Recognition of a helix-turn-helix transcriptional regulator by a minibinder

A largely helical protein surface that mixes aromatic and aliphatic side chains with charged ones poses a double problem. A partner must cover the nonpolar groups while leaving each nearby charge either a counter-charge or access to water. Here the surface belongs to a helix-turn-helix transcriptional regulator from Alphaproteobacteria, and the partner is a helical minibinder of 71 residues.

Target sequence: MESGYCSDNLQSAVPVFAALGDPVRLSIVARLSENGPLPTVQLTDGTGGITRQGINRHLRVLEDAGLVESARVGRVRQWQLRAQQIAIIREHLDRLSAVWDARIEGLRAFVEDGDER

Starting binder sequence: SEIRKIIREILDLLEEIKEEIDKHPEDSPATIFYKVKLAIFKEIFFSAENKKELEHLRKELKTFLKLVKKQ

The predicted pose of the binder on its target:
Amino acid sequence: MESGYCSDNLQSAVPVFAALGDPVRLSIVARLSENGPLPTVQLTDGTGGITRQGINRHLRVLEDAGLVESARVGRVRQWQLRAQQIAIIREHLDRLSAVWDARIEGLRAFVEDGDER
Amino acid sequence: SEIRKIIREILDLLEEIKEEIDKHPEDSPATIFYKVKLAIFKEIFFSAENKKELEHLRKELKTFLKLVKKQ
Repeated sequence: MESGYCSDNLQSAVPVFAALGDPVRLSIVARLSENGPLPTVQLTDGTGGITRQGINRHLRVLEDAGLVESARVGRVRQWQLRAQQIAIIREHLDRLSAVWDARIEGLRAFVEDGDER
Repeated sequence: SEIRKIIREILDLLEEIKEEIDKHPEDSPATIFYKVKLAIFKEIFFSAENKKELEHLRKELKTFLKLVKKQ
């Protein structure tokens, strides 16, 4: 196993996991995926019951986790997904899932057979 | 042994969670979140060193499965 590559990429996923553990933040990511870039006001309009300050707080959490980025266009801050970062994470998850699935299958067979001894 | 039974339960939970995640749209952000969380649980599982850690993981997996099923 090539140490360092898998470990480092999974460690970068921990902040992503924490950031996506909130329904509002999941909604924001979904809307940016479908219609980004979007200004904060449009993200606020689609998220009932949440103030603009609340949406800004959620956006900063997503930004700190590397999932979104922003740019000012005049006085308006626009937000978009970091699609390249998300694609990298998705690709690594797919590879790790295959590796882990193989290890899980081996462990299951061992556990089920080893009880006889 | 009792540890083997806990490991088997964890393996069953991991498979059931994967099956529930597969019922969600592939492109949805919720699916990405669930896949990330499942990968982290798998890493925790193979890093566990004792029965107490395995028992904790089993509880966390049960809670996660409930979350995925609600959606």

Every structure and every effect on binding described here comes from computation, not experiment. Each step is compared with the parent sequence, meaning the best design up to that point, and all edits are in the binder.

Step 1. Consider methionine in place of Ile7 and leucine in place of Ile40. Relative to the parent sequence, predicted affinity is neither raised nor lowered. Ile7 rests against the target's Leu107, and Ile40 against its Phe17. Both replacements remain nonpolar, but the variant cannot be placed reliably on the target, so whether they keep these contacts is unknown. Neither edit is kept.

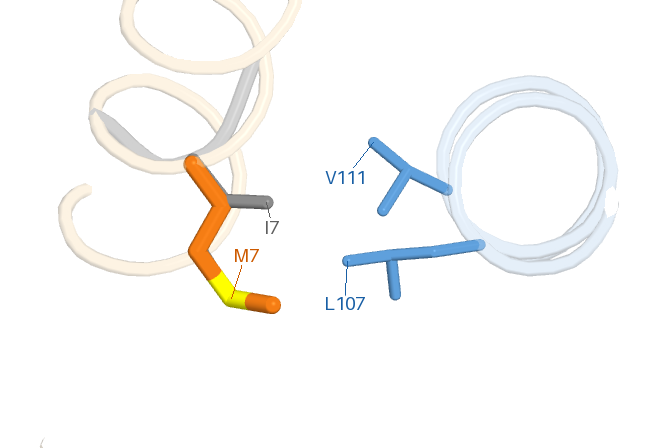
Methionine (orange) in place of Ile7 (gray), laid onto the parent's pose beside target residues Leu107 and Val111 (blue). Throughout, dashed lines are the polar contacts of just the one model drawn; the description keeps to bonds found in a majority of the models.

Step 2. Following the introduction of lysine in place of Glu43, methionine in place of Phe46 and glutamate in place of Lys66, the binder is predicted to bind about as strongly as before. In the parent, Glu43 meets the target's Leu10 and Trp100, Phe46 lies among its Trp100, Arg103, Ile104 and Leu107, and Lys66 has no lasting partner. The variant's binding geometry is uncertain, leaving this tolerance unexplained. The parent sequence stands.

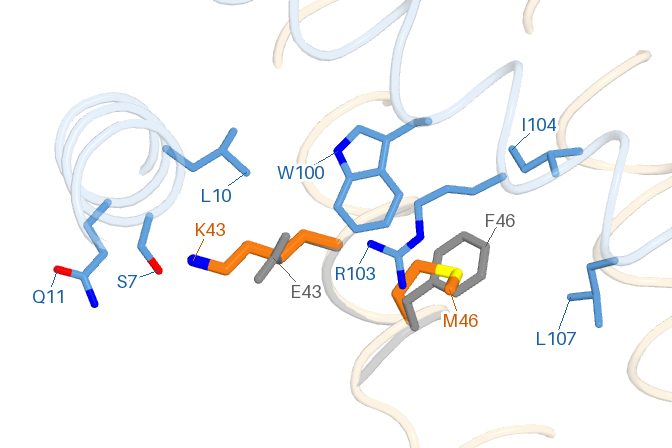
Methionine in place of Phe46 and lysine in place of Glu43, laid onto the parent's pose near target Leu10, Trp100, Arg103, Ile104 and Leu107.

Step 3. Next to the parent sequence, the variant with tyrosine in place of Val36 and leucine in place of Phe45 is predicted to bind better. Each position keeps its target partners: Phe17 and Leu93 for residue 36, and Leu107 for residue 45. Elsewhere, binder Ile7 gains target Val111, while binder Phe33 loses target Phe17. Tyrosine may fill space that valine leaves open, although the two edits cannot be separated. Both are carried forward.

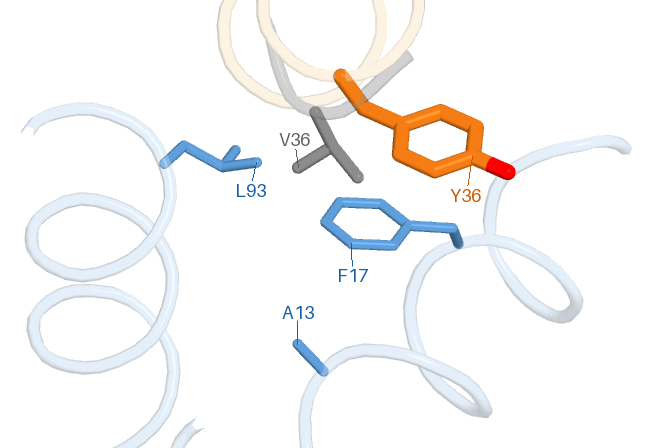
Tyrosine in place of Val36, with target Ala13, Phe17 and Leu93.

Step 4. Serine in place of Phe33 and glutamate in place of Phe46: by prediction, likely a poorer binder than the parent sequence. Phe33 covers the target's Leu20 and Gly21, and Phe46 the patch running from its Trp100 to Leu107. No dependable pose emerges for the variant, but exchanging two rings for a small polar group and a charge plausibly uncovers nonpolar surface. The edits are dropped.

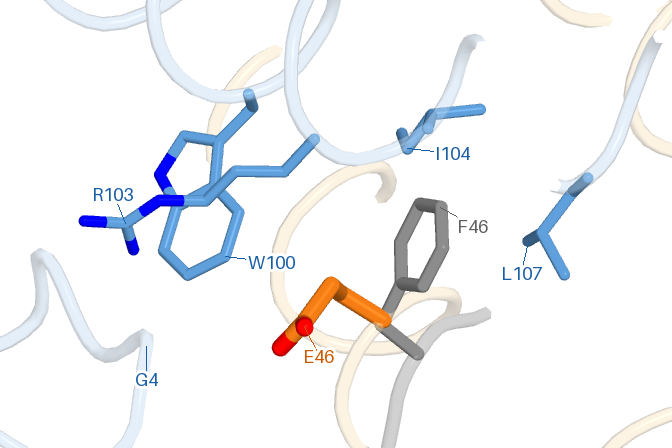
Glutamate in place of Phe46, with target Trp100, Arg103, Ile104 and Leu107.

Step 5. What tyrosine in place of Ser1 and valine in place of Tyr36 do is reduce predicted binding. Ser1 has no steady contact, whereas Tyr36 lies against the target's Phe17 and Leu93. The result fits the idea that valine is too small here, though the variant's placement is unresolved and the terminal edit may contribute. The parent sequence is retained.

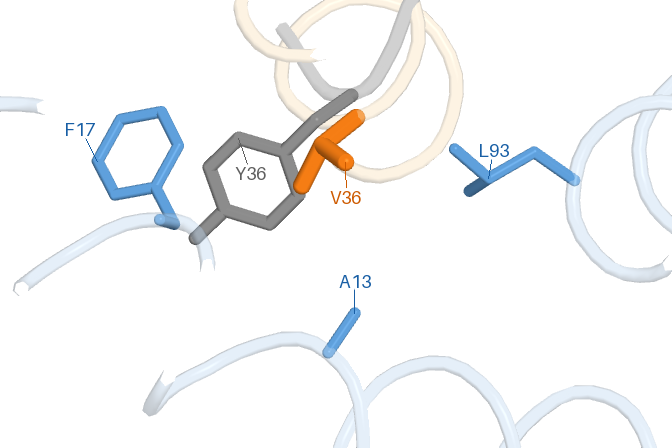
Valine in place of Tyr36, with target Ala13, Phe17 and Leu93.

Step 6. Consider threonine in place of Ser1, proline in place of Leu11 and tryptophan in place of Tyr36. Relative to the parent sequence, computed affinity is lowered. Leu11, in the first helix, touches the target's Ile104, Leu107 and Arg108, with a backbone hydrogen bond to the last. Proline lacks an amide hydrogen and may distort that helix, while tryptophan may crowd the target's Phe17 and Leu93. Without a trustworthy pose, both ideas remain conjecture. None of the edits is kept.

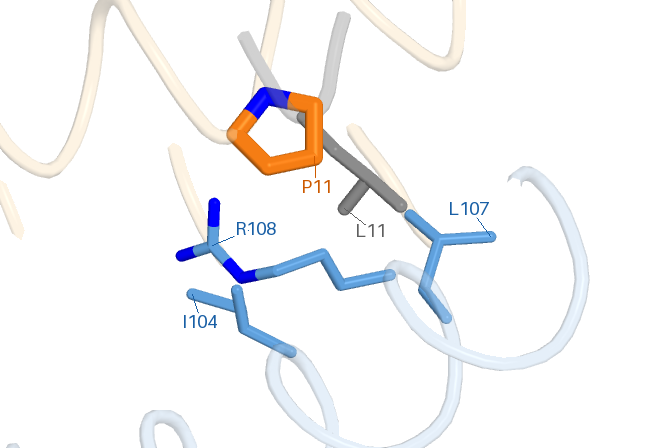
Proline in place of Leu11, with target Ile104, Leu107 and Arg108.

Step 7. Following the introduction of alanine in place of Arg4 and serine in place of Pro29, the binder is expected to bind more weakly. Arg4 leans on the target's Phe110 and Val111 and hydrogen-bonds to the former's backbone; alanine only grazes target Val111 and Glu116. Residue 29 trades target Val29 for packing and a backbone hydrogen bond with target Ser33. The binder also shifts, losing the salt bridge from its Lys35 to target Asp94 and the contact of its Phe33 with target Gly21. The new hydrogen bond apparently cannot repay these losses, and the edits are discarded.

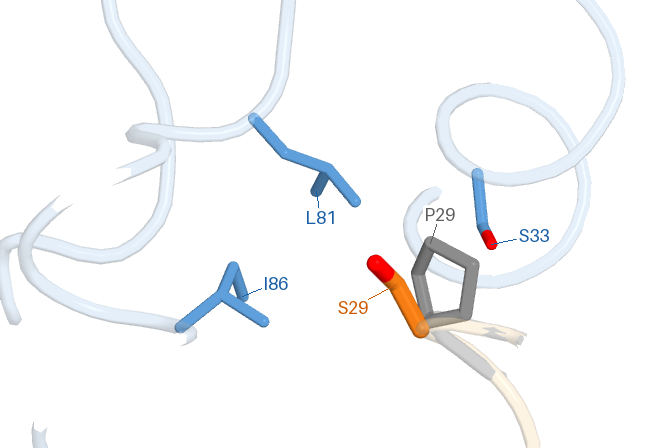
Serine in place of Pro29, with the parent laid onto the new pose near target Ser33, Leu81 and Ile86.

Step 8. Next to the parent sequence, the variant with lysine in place of Ala39, tyrosine in place of Lys42 and arginine in place of Glu43 binds about equally well in the model. Lys39 reaches the target's Ser97 and Trp100, and Arg43 adds its Leu10. Tyr42 keeps lysine's packing but forfeits a hydrogen bond to target Ser97 and a salt bridge to target Asp101. Binder Lys18 takes over that bridge, while binder Lys35 loses its own. Gains and losses seem to cancel, and the parent sequence stays.

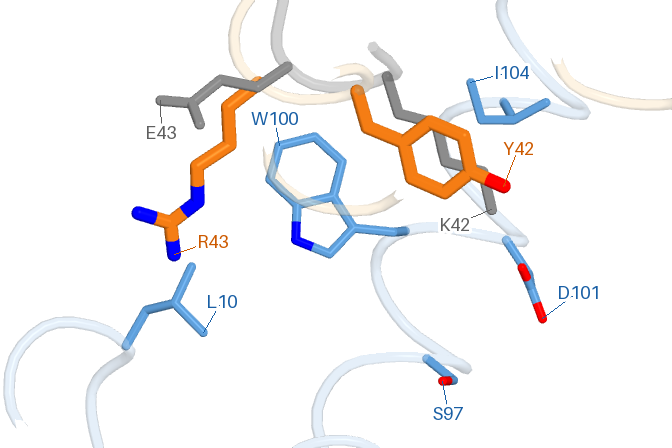
Tyrosine in place of Lys42 and arginine in place of Glu43, with target Leu10, Ser97, Trp100, Asp101 and Ile104.

Step 9. Valine in place of Ala30 and glutamine in place of Lys42: by prediction, likely a better binder than the parent sequence. Valine settles against the target's Leu26, which alanine hardly reaches. Gln42 retains only target Trp100 among lysine's partners, but binder Lys18 again pairs with target Asp101. The binder's Phe33 and Tyr36 also gain the target's Phe17 and Ala13, respectively. The benefit may come from added nonpolar contact with the aspartate still paired. Both edits are adopted.

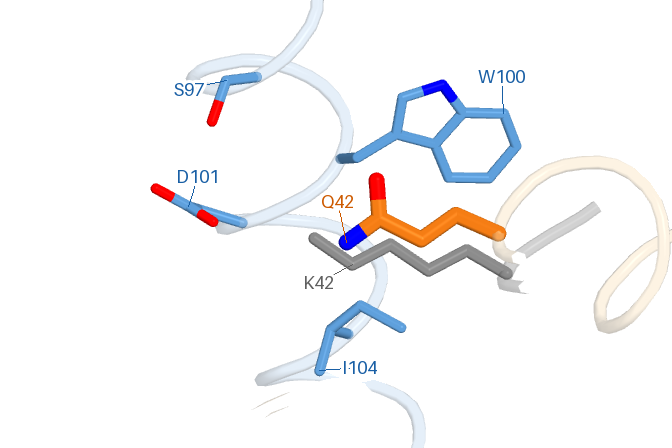
Glutamine in place of Lys42, with target Ser97, Trp100, Asp101 and Ile104.

Step 10. What tyrosine in place of Ile7, glutamate in place of Lys35 and isoleucine in place of Ala39 do is boost predicted binding. Ile39 spans the target's Leu96 and Trp100, where alanine meets only the leucine. Glu35 turns a salt bridge with target Asp94 into a close approach of like charges, but it touches target Leu93 and pairs with target Arg90, previously the partner of binder Asp27. Tyr7 keeps target Leu107 and loses target Val111. The new packing and ion pair plausibly outweigh the costs, and all three edits are carried forward.

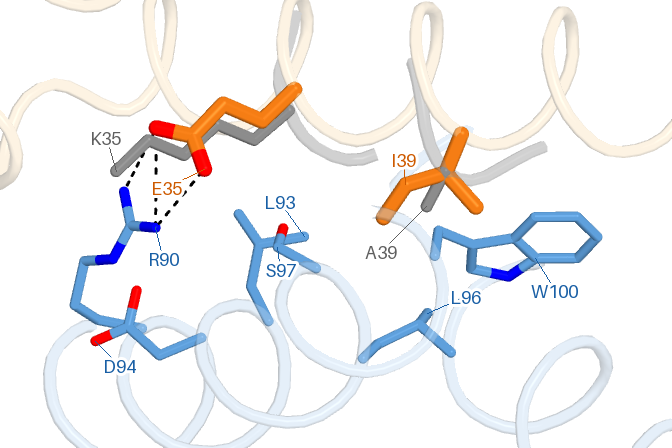
Isoleucine in place of Ala39 and glutamate in place of Lys35, with target Arg90, Leu93, Asp94, Leu96 and Trp100.

Step 11. Consider glutamate in place of Val30, valine in place of Ile39 and asparagine in place of Gln42. Relative to the parent sequence, modelled affinity is lowered. The shortened residues 39 and 42 keep their partners, while Glu30 brings a charged side chain against the target's nonpolar Leu26. Binder Phe33 loses target Phe17, and binder Tyr36 loses target Ala13 and Ile89. The cost of dehydrating a carboxylate and the thinner packing may both matter. The edits are set aside.

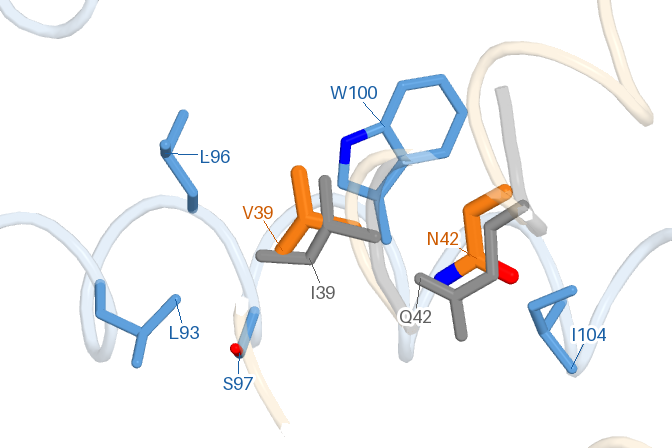
Valine in place of Ile39 and asparagine in place of Gln42, with target Leu96, Trp100 and Ile104.

Step 12. Following the introduction of tyrosine in place of Lys18, leucine in place of Gln42 and glutamine in place of Phe46, the binder is predicted to bind far more weakly. Tyr18 gives up the salt bridge to target Asp101 and finds no steady substitute. Gln46 keeps the target's Trp100 but loses its Arg103 and Leu107. Leu42, like glutamine, meets target Trp100 and Ile104. Losing an ion pair and an aromatic cover together could explain the large drop. The parent sequence is unchanged.

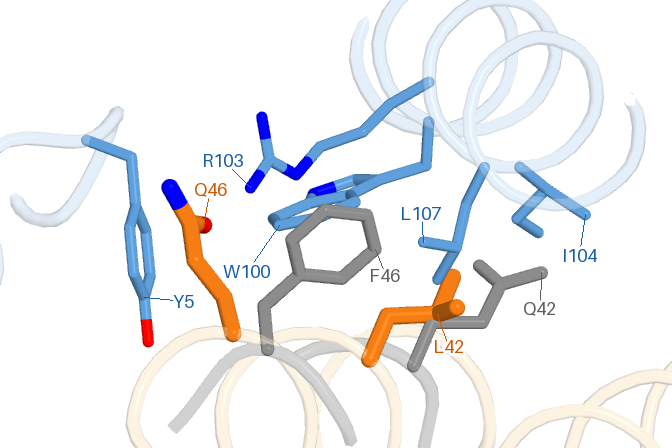
Glutamine in place of Phe46 and leucine in place of Gln42, with target Trp100, Arg103, Ile104 and Leu107.

Step 13. Next to the parent sequence, the variant with tyrosine in place of Arg4 and methionine in place of Tyr36 is computed to bind better. Arg4 by now touches only the target's Val111, whereas tyrosine extends over its Gly114 and Asp115 too. Glycine, lacking a side chain, lets a flat ring approach a helix closely. Met36 holds target Val16 and Phe17, a narrower patch than before, while binder Ile40 regains that phenylalanine, lost at step 10. A long, flexible chain may let its neighbours settle, though neither edit is tested alone. Both are kept.

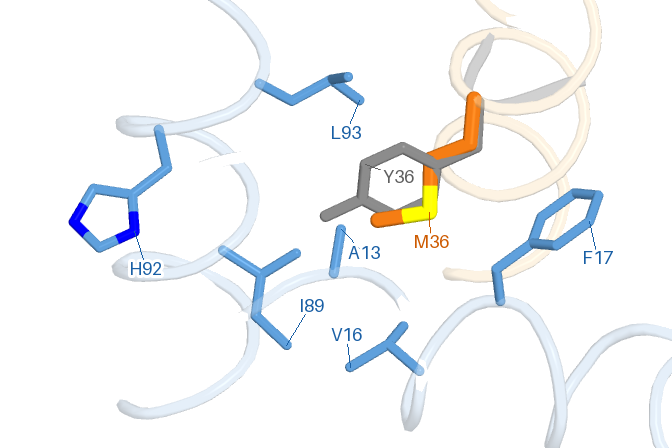
Methionine in place of Tyr36, with target Ala13, Val16, Phe17, Ile89 and Leu93.

Step 14. Methionine in place of Arg8 and leucine in place of Lys37: by prediction, likely on par with the parent sequence. Residue 8 exchanges a salt bridge with the target's Asp115 for packing against its Val111 and Glu112, apparently an even trade. Leu37 touches target Phe17 just as lysine does, perhaps because lysine's methylene groups already supply enough nonpolar surface. Neither edit is adopted.

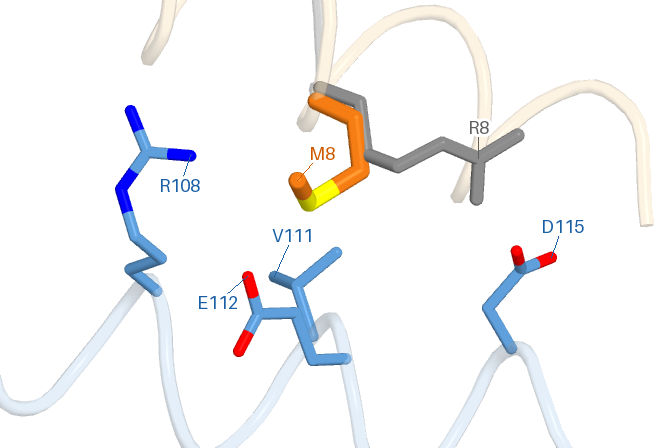
Methionine in place of Arg8, with target Arg108, Val111, Glu112 and Asp115.

Step 15. What tryptophan in place of Lys18, leucine in place of Gln42 and isoleucine in place of Leu45 do is sharply reduce predicted binding. Trp18 loses the bridge to target Asp101 and merely brushes target Ser97. Ile45 all but leaves target Leu107, while Leu42 keeps glutamine's partners. As in step 12, the aspartate loses its counter-charge while a nearby polar side chain turns nonpolar, which may leave it poorly solvated. The edits are rejected.

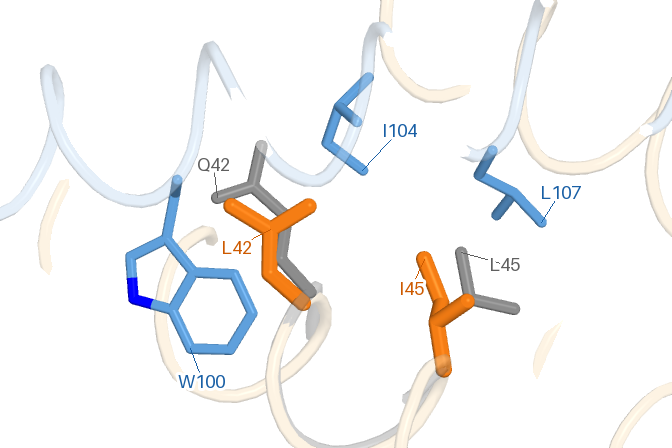
Leucine in place of Gln42 and isoleucine in place of Leu45, with target Trp100, Ile104 and Leu107.

Step 16. Consider leucine in place of Ile21, proline in place of Glu26 and aspartate in place of Ser28. Relative to the parent sequence, predicted affinity is raised. The contacts do not explain why: residue 21 still has no steady partner, residue 26 keeps its backbone hydrogen bond to target Arg90, residue 28 still skims target Ser33, and binder Ile32 loses target Ile89. Proline may stiffen the loop, and aspartate may cap the second helix. All three edits are kept.

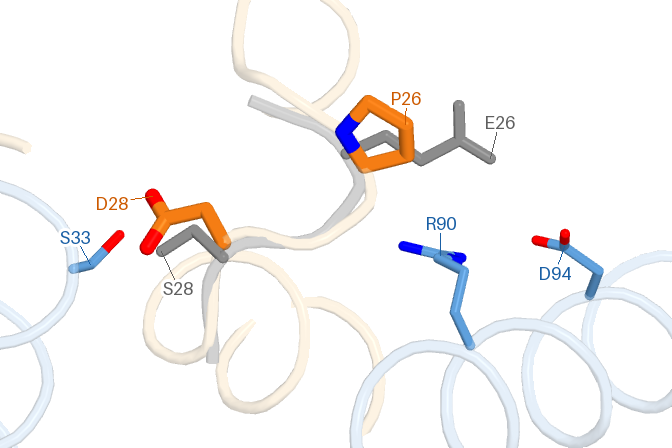
Proline in place of Glu26 and aspartate in place of Ser28, with target Ser33, Arg90 and Asp94.

The design from step 16 is the best overall. Its interface is modelled with confidence, and it is predicted to bind far better than the starting design.

Final binder sequence: SEIYKIYREILDLLEEIKEELDKHPPDDPVTIFYEMKLIIFQEILFSAENKKELEHLRKELKTFLKLVKKQ

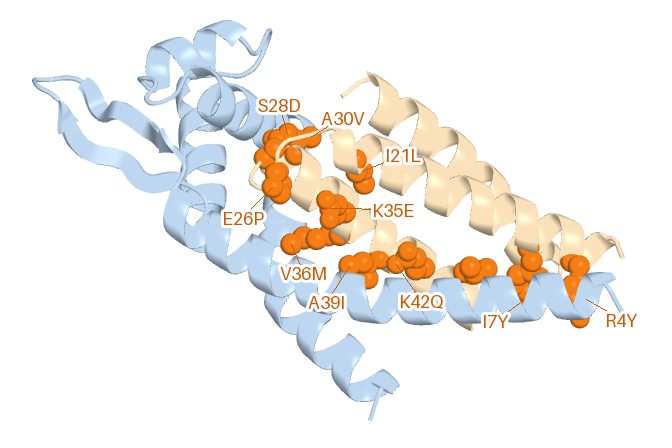
The final complex, with the target pale blue, the binder pale orange and the side chains that differ from the start as orange spheres.

For this target, the predictions favor a long, mostly nonpolar face on the binder's second helix. At one end, Pro29 and a small hydrophobic residue at 30 meet the target's Leu26, Val29 and Ala30, while an aromatic ring at 33 and a sizeable side chain at 36, such as methionine or tyrosine, cover its Phe17. Further along, binder Ile39, Leu45 and Phe46 cover the target's Leu96, Trp100 and Leu107, with a polar glutamine at binder position 42. The first helix adds Tyr4, Tyr7 and Leu11 along the target's stretch from Ile104 to Asp115.

Around this core, the predictions favor complementary charges: binder Lys18 with target Asp101, binder Glu35 with target Arg90, and binder Asp12 and Glu15 with target Arg108. Binder positions 8 and 37 appear more tolerant. Because the edits come in groups, advice on single positions is inference, but the steepest predicted losses accompany an aromatic residue at binder position 18 together with leucine at 42. The predictions also argue against proline within the first helix, a charge at 30, small side chains at 4 and 36, and polar replacements for the rings at 33 and 46.